The target was the broad specificity phosphatase PhoE from Lacinutrix.

Target sequence: MKKLIILLSIFTTFSCLKAQNNNEDDKKITTTTYYIVRHAEKDNKPANNPKLLPEGKLRALNYAKYFKNIELDAIYSTDFTRTKNTALPTAKSKNLKTIIYNAFEIDYNKFKDETKGKTIFIVGHSNTISDFANNIIGTKEYNEIDETVYNNMYIVSITDKKINHQLKTID

Starting minibinder: SLEVIYEYLLRYLRRQQARLERAGEAEGPEGRFVRWAIRRFERRYRRFRAGELSEREKANDRDRISKVLRIHD

Predicted complex (target, then binder):
Amino acid sequence: MKKLIILLSIFTTFSCLKAQNNNEDDKKITTTTYYIVRHAEKDNKPANNPKLLPEGKLRALNYAKYFKNIELDAIYSTDFTRTKNTALPTAKSKNLKTIIYNAFEIDYNKFKDETKGKTIFIVGHSNTISDFANNIIGTKEYNEIDETVYNNMYIVSITDKKINHQLKTID
Amino acid sequence: SLEVIYEYLLRYLRRQQARLERAGEAEGPEGRFVRWAIRRFERRYRRFRAGELSEREKANDRDRISKVLRIHD
């Protein structure tokens, strides 16, 4: 039961978001936007939970700069040092607590419901972020990115069931 | 075969668990991930051996196992 603490955190967040959505006045156009990145440049050691290299720390700061004029409602990261530290400067600048998720247990339909009308920053891994984007879109639009690429950002927006998506390079 | 893939994953995860225990990191983030993965894929493997998984479930597990093995990428 407590094996999936990450899922419990997501469900708790869902309850809070549902309460806010009870204000169903005439908001005729809502846009949900997801910004999805791989963790920044990492050390080669240790092999399984490395820290960011100096250039990865710089990239994390550049994400905070990128979001300076973009309001974020939530930030999500997997539970690894490199992903959390990629999110950290943006979380600090936005005064947001990073929400931990498990890339292999997320319920995308529920996640989309919980985040409707919100702007969300998501940090994951080279072999999970294209799947994340594809699951938000509902069709397979993107293949796994090359493991040497750290500067790609998926931007997926949903406005009244219309989906727009792109893959950008962010320096 | 998928049987070989489950066994490889679980052996790999048990080695990582032992490494993390020796490093005093069993209760950290990676230790929690490794414990979750062992529990999940031990249950999936038992169901696989019992013939209880659909073809879709087996295909999903094959893909998911590959991604777990490469999560550090």

All structures and binding changes described here were predicted by computation, not observed in experiments.

## R32K/K67L

Variant R32K/K67L behaved in the model as a severely compromised binder relative to the starting design, the current lead. In the lead, R32 on helix 2 formed a salt bridge with target D79. K67 on helix 3 paired with target D131, lay against F104 and hydrogen-bonded through its backbone to N127. The mutant could not be placed reliably. Lysine preserved the charge at 32 whereas leucine removed it at 67, making K67L the likelier, though unproven, cause.

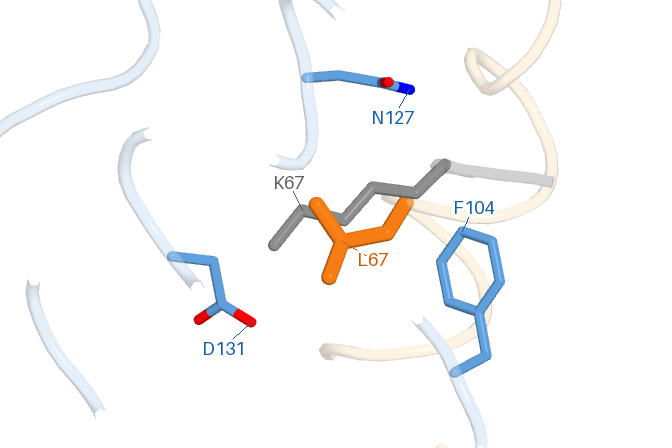
K67L is shown with the old side chain in gray, the new one in orange, and target F104, N127 and D131 in blue. Each close-up shows one of several predicted models, with close polar atoms joined by dashes; a bond that most other predictions lack is treated as absent in the text.

## K67I/H72Q

Consider K67I/H72Q, which sharply worsened predicted binding. H72, in the binder's terminal loop, had only grazed target K42, N48 and R82, so it had little apparent to lose. Isoleucine at 67 offered hydrocarbon for target F104 but no charge for D131, which may explain why no dependable complex emerged.

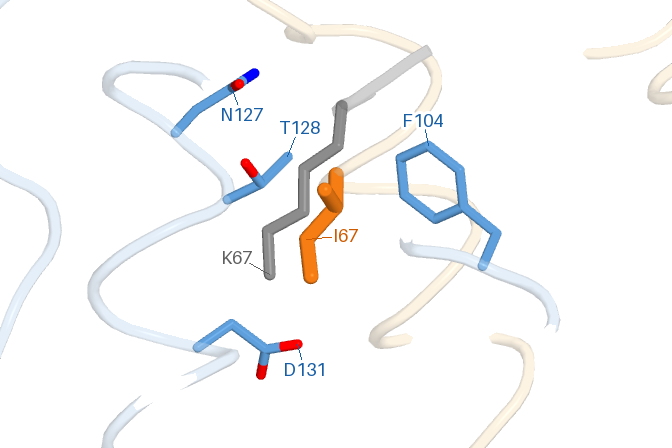
K67I is shown beside target F104, N127, T128 and D131.

## R39L/D73P

Against the target, the R39L/D73P mutant was predicted to perform worse than the current lead, and its placement was uncertain. Binder R39 on helix 2 had no lasting contact, but the backbone of the terminal D73 had hydrogen-bonded to target R38, H39 and S126. Proline restricts the backbone and lacks an amide hydrogen, so it plausibly disturbed this network.

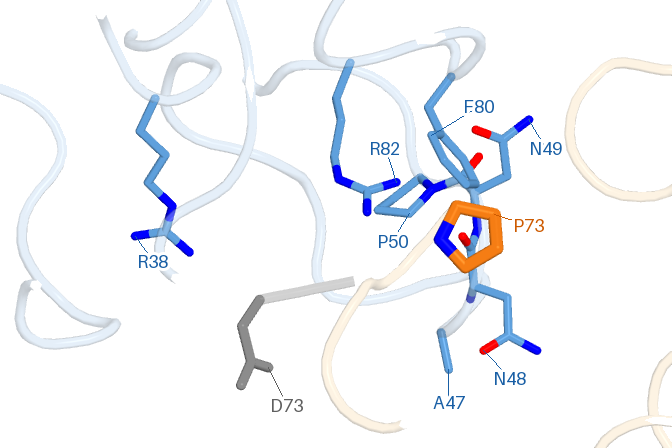
D73P is overlaid on the earlier design's pose, with target residues including R38, N48, F80 and R82.

## F33L

The computed outcome of F33L was a large loss of binding. F33 on helix 2 had rested against target F80 and F104, and with leucine there the binder found no convincing pose. This lone mutation suggested that the two target rings were better served by a broad aromatic partner than by a smaller aliphatic one.

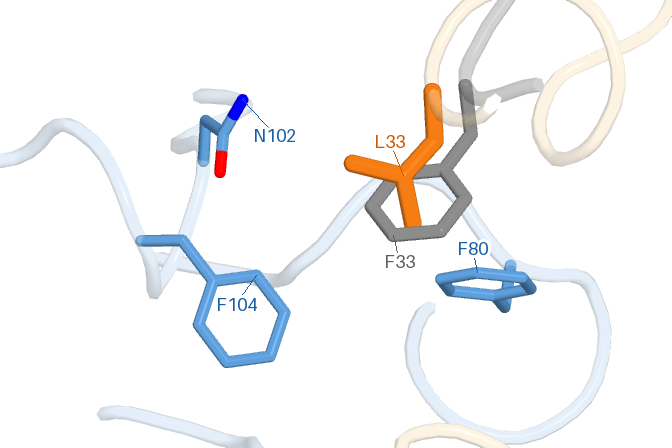
F33L is shown with target F80, N102 and F104.

## R64F/V68I

The predicted verdict on R64F/V68I was much weaker binding. Both helix 3 positions faced target F104, which V68 packed against and R64 merely brushed. A rigid ring and an extra methyl group may have crowded that site, although no trustworthy structure was available to show it.

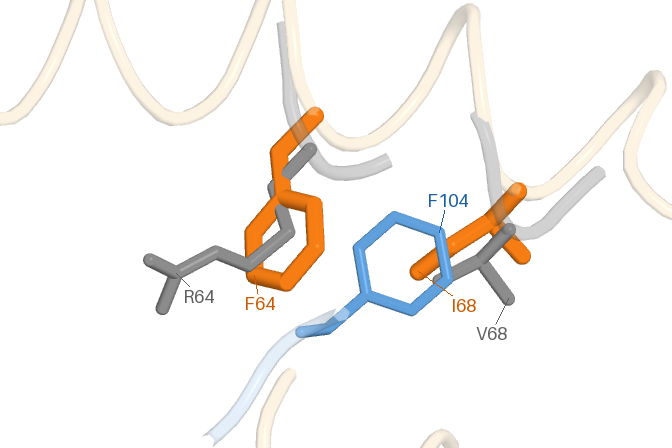
R64F and V68I are shown around target F104.

## I71D/D73S

In simulations of the complex, the I71D/D73S mutant bound far less favorably than the current lead and had no well-defined position. I71 in the terminal loop had nestled among target F80, F104 and H125. Burying a carboxylate there would be costly, which probably mattered more than the change at binder D73, whose hydrogen bonds came from its backbone.

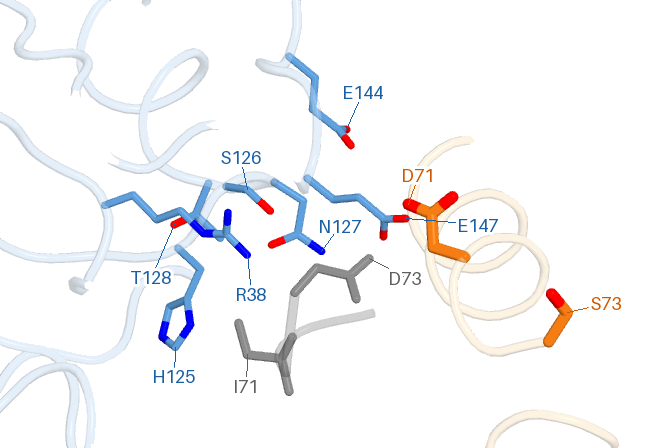
I71D and D73S are overlaid on the earlier design's pose, with target residues including R38, H125, S126 and E147.

## E30H/R64F

Variant E30H/R64F behaved as a badly compromised binder in the prediction, again without a reliable pose. E30 on helix 2 had touched target N48. Phenylalanine at 64 had now appeared in two large losses, casting suspicion on it, but it was never tested alone.

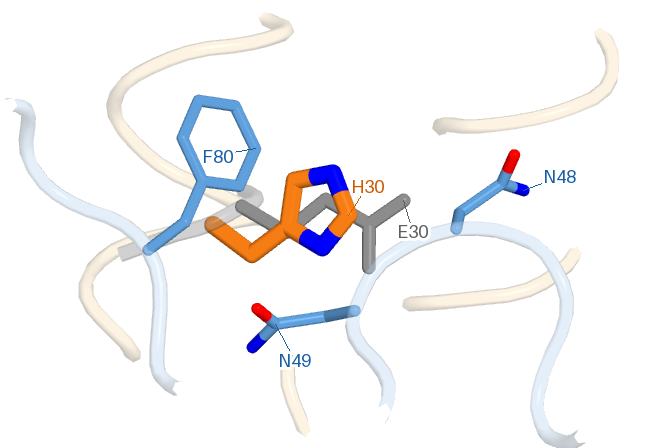
E30H is overlaid on the earlier design's pose near target N48, N49 and F80.

## R40H/H72N

Consider next R40H/H72N, which improved predicted binding and became the current lead. Histidine at 40, on helix 2, gave up a salt bridge to target E105. In the loop, however, N72 packed against target N48 and hydrogen-bonded to R82, both of which H72 had scarcely reached. The compact amide seemed to suit this polar patch, though the two mutations were not separated.

Elsewhere, binder E25 gained a hydrogen bond to target N48, and binder R64 one to the backbone of target F104, while D73 lost its bond to target H39.

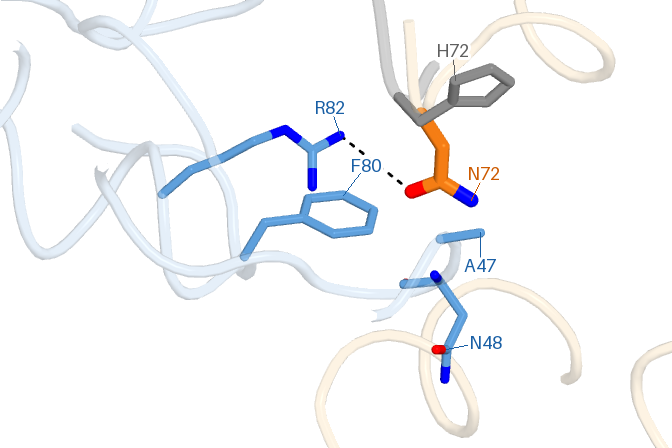
H72N is shown with target A47, N48, F80 and R82.

## E30M

Against the target, the E30M mutant performed better than the current lead in the model and replaced it. Methionine kept the contact with target N48 and also reached F80, suggesting that a flexible nonpolar chain suited the edge of the aromatic patch better than a carboxylate. Binder N72 added a hydrogen bond to the backbone of target A47, and binder P29 lost contact with target D79.

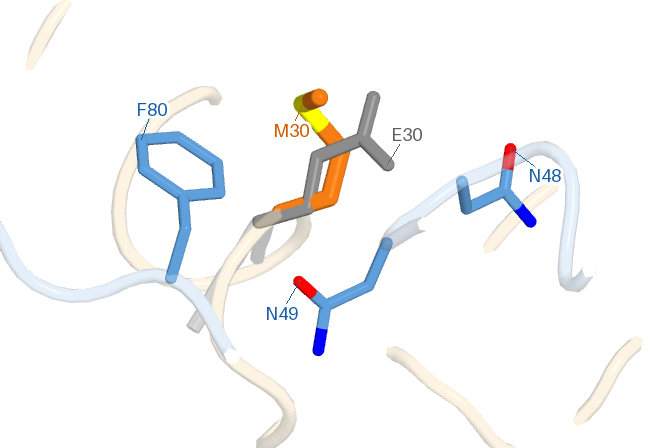
E30M is shown with target N48, N49 and F80.

## L20F/K67E

The outcome of L20F/K67E was a steep loss of predicted binding, with no credible docked arrangement. L20 on helix 1 had lain against target N48, where a ring may have fitted poorly. Glutamate at 67 would have turned attraction to target D131 into repulsion, consistent with the earlier losses when this lysine was replaced.

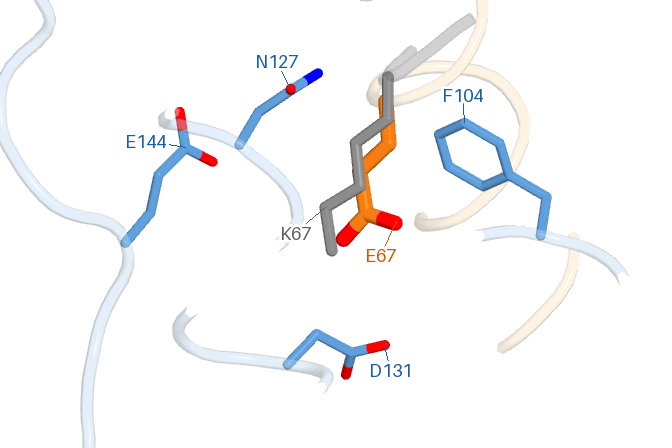
K67E is shown with target F104, N127, D131 and E144.

## M30L/F33L

For M30L/F33L, the computed verdict was weaker binding. L30 still touched target N48 and F80, and L33 still touched F80 and F104. Among smaller shifts, binder W36 lost contact with target N102, and N72 lost its bond to target A47. As with F33L alone, leucine perhaps filled the space less well, even though here it reached the same partners.

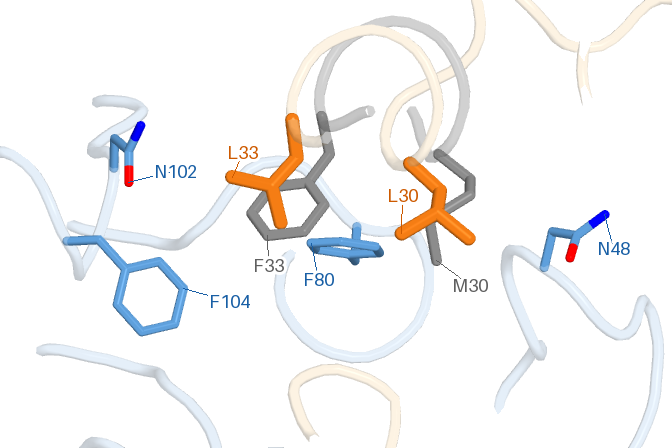
M30L and F33L are shown with target N48, F80, N102 and F104.

## F33Y/R64A

In simulations, the F33Y/R64A mutant bound much less favorably than the current lead. Y33 retained target F80 but lost F104, while A64 surrendered the hydrogen bond to the F104 backbone and hardly touched that residue. Binder N72 also lost its bond to target R82. Loosening the hold on F104 from both helices was a plausible cause, with neither mutation singled out.

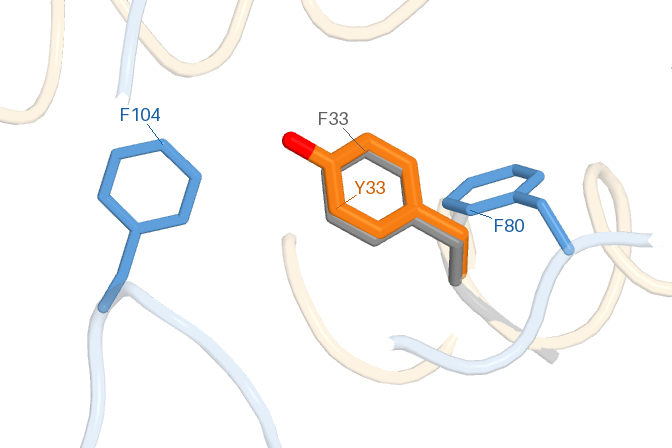
F33Y is shown with target F80 and F104.

## R47A/R64T

Variant R47A/R64T behaved as an improved binder in the model and became the current lead. Binder position 47, on helix 2, made no persistent contact before or after. T64 exchanged arginine's hydrogen bond to the target F104 backbone for packing against that residue. A small branched side chain may have fitted where alanine was too short and phenylalanine too bulky, although each had come with another mutation.

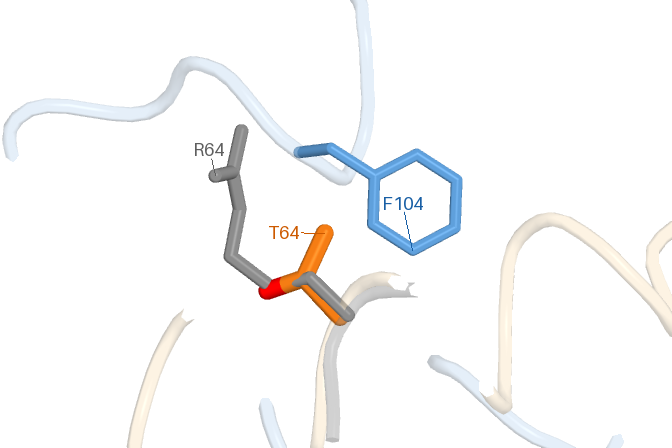
R64T is shown beside target F104.

## Y45F/D73Q

Consider Y45F/D73Q, which left predicted binding essentially unchanged and was not kept. Position 45 on helix 2 did not engage the target. Q73 still lay against target E147 without the like charge, but lost the backbone hydrogen bond to target R38, and these effects may have offset each other.

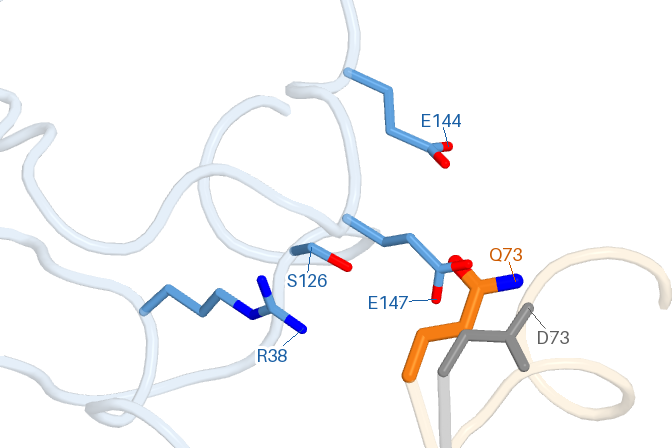
D73Q is shown with target R38, S126, E144 and E147.

## V4L

Against the target, the V4L mutant was predicted to perform on par with the current lead, which was retained. Neither side chain at this helix 1 position made regular contact. A salt bridge appeared between binder R43 and target E105 without evident benefit.

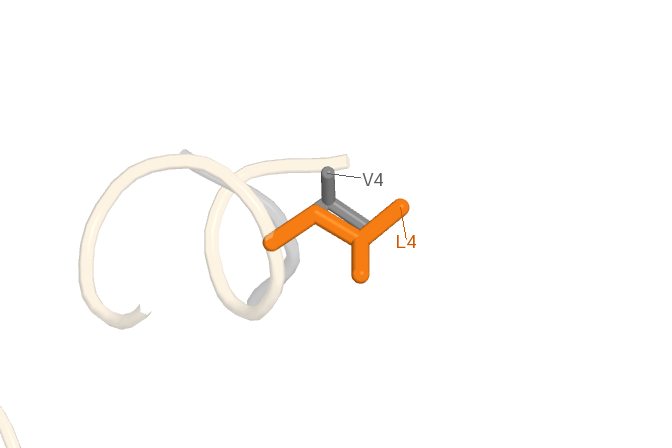
V4L is shown with no target residue near enough to draw.

## R22A/D73Q

The modelled outcome of R22A/D73Q was no real change in binding, and the lead stood. Position 22 on helix 1 had no stable target partner. Q73 again touched target E147, this time with its backbone bonded to H39 instead of R38. Removing the side-chain charge at 73 thus appeared to bring little.

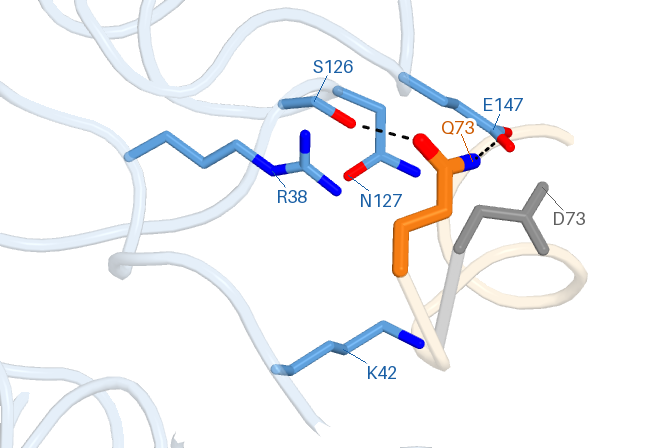
D73Q is shown with target R38, K42, S126, N127 and E147.

## D63K/R70L

The predicted verdict on D63K/R70L, both on helix 3, was worsened binding. K63 converted a repulsion with target D131 into a salt bridge. L70, however, lost arginine's salt bridge to target E144 and the backbone hydrogen bond to N127. Binder K67 gained a bond to the target N127 backbone, while D73 lost its own to target R38. The losses near the binder's end apparently outweighed the gains.

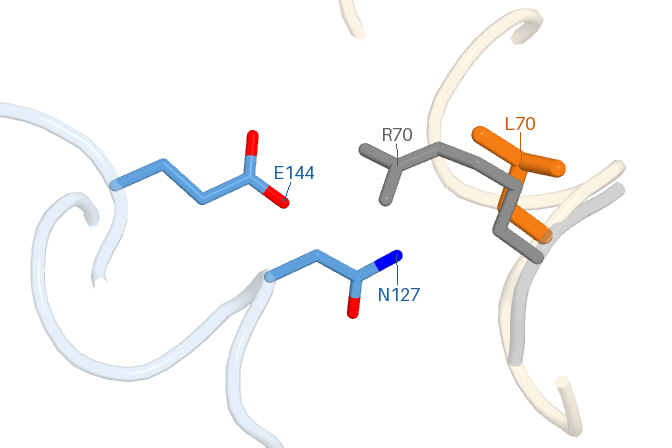
R70L is shown with target N127 and E144.

## The final design

The best design was the R47A/R64T mutant, which carried E30M/R40H/R47A/R64T/H72N in all and was predicted to bind far better than the start.

Final sequence: SLEVIYEYLLRYLRRQQARLERAGEAEGPMGRFVRWAIRHFERRYRAFRAGELSEREKANDRDTISKVLRIND

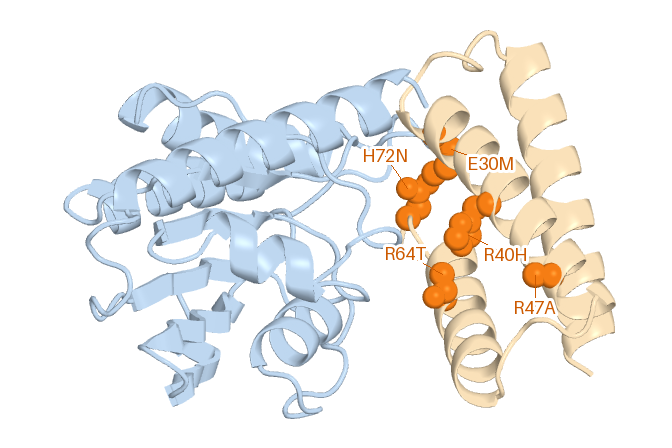
The final complex is shown with the target in pale blue, the binder in pale orange and the mutated side chains as orange spheres.

The predictions favored a binder that closely covered target F80 and F104. That meant phenylalanine at binder position 33, methionine at 30, a hydrophobic residue such as isoleucine at 71, and compact branched side chains at 64 and 68, with W36 alongside. Around this core, they favored positive charges at 67 and 70, facing target D131 and E144, and a small amide at 72 for target R82 and the A47 backbone. Binder R32 remained paired with target D79, while position 73 tolerated glutamine.

The changes to avoid, mostly inferred from paired mutations, were leucine or tyrosine at 33, added bulk at 64 and 68, alanine at 64, loss of the positive charge at 67 or 70, a carboxylate at 71 and proline at 73.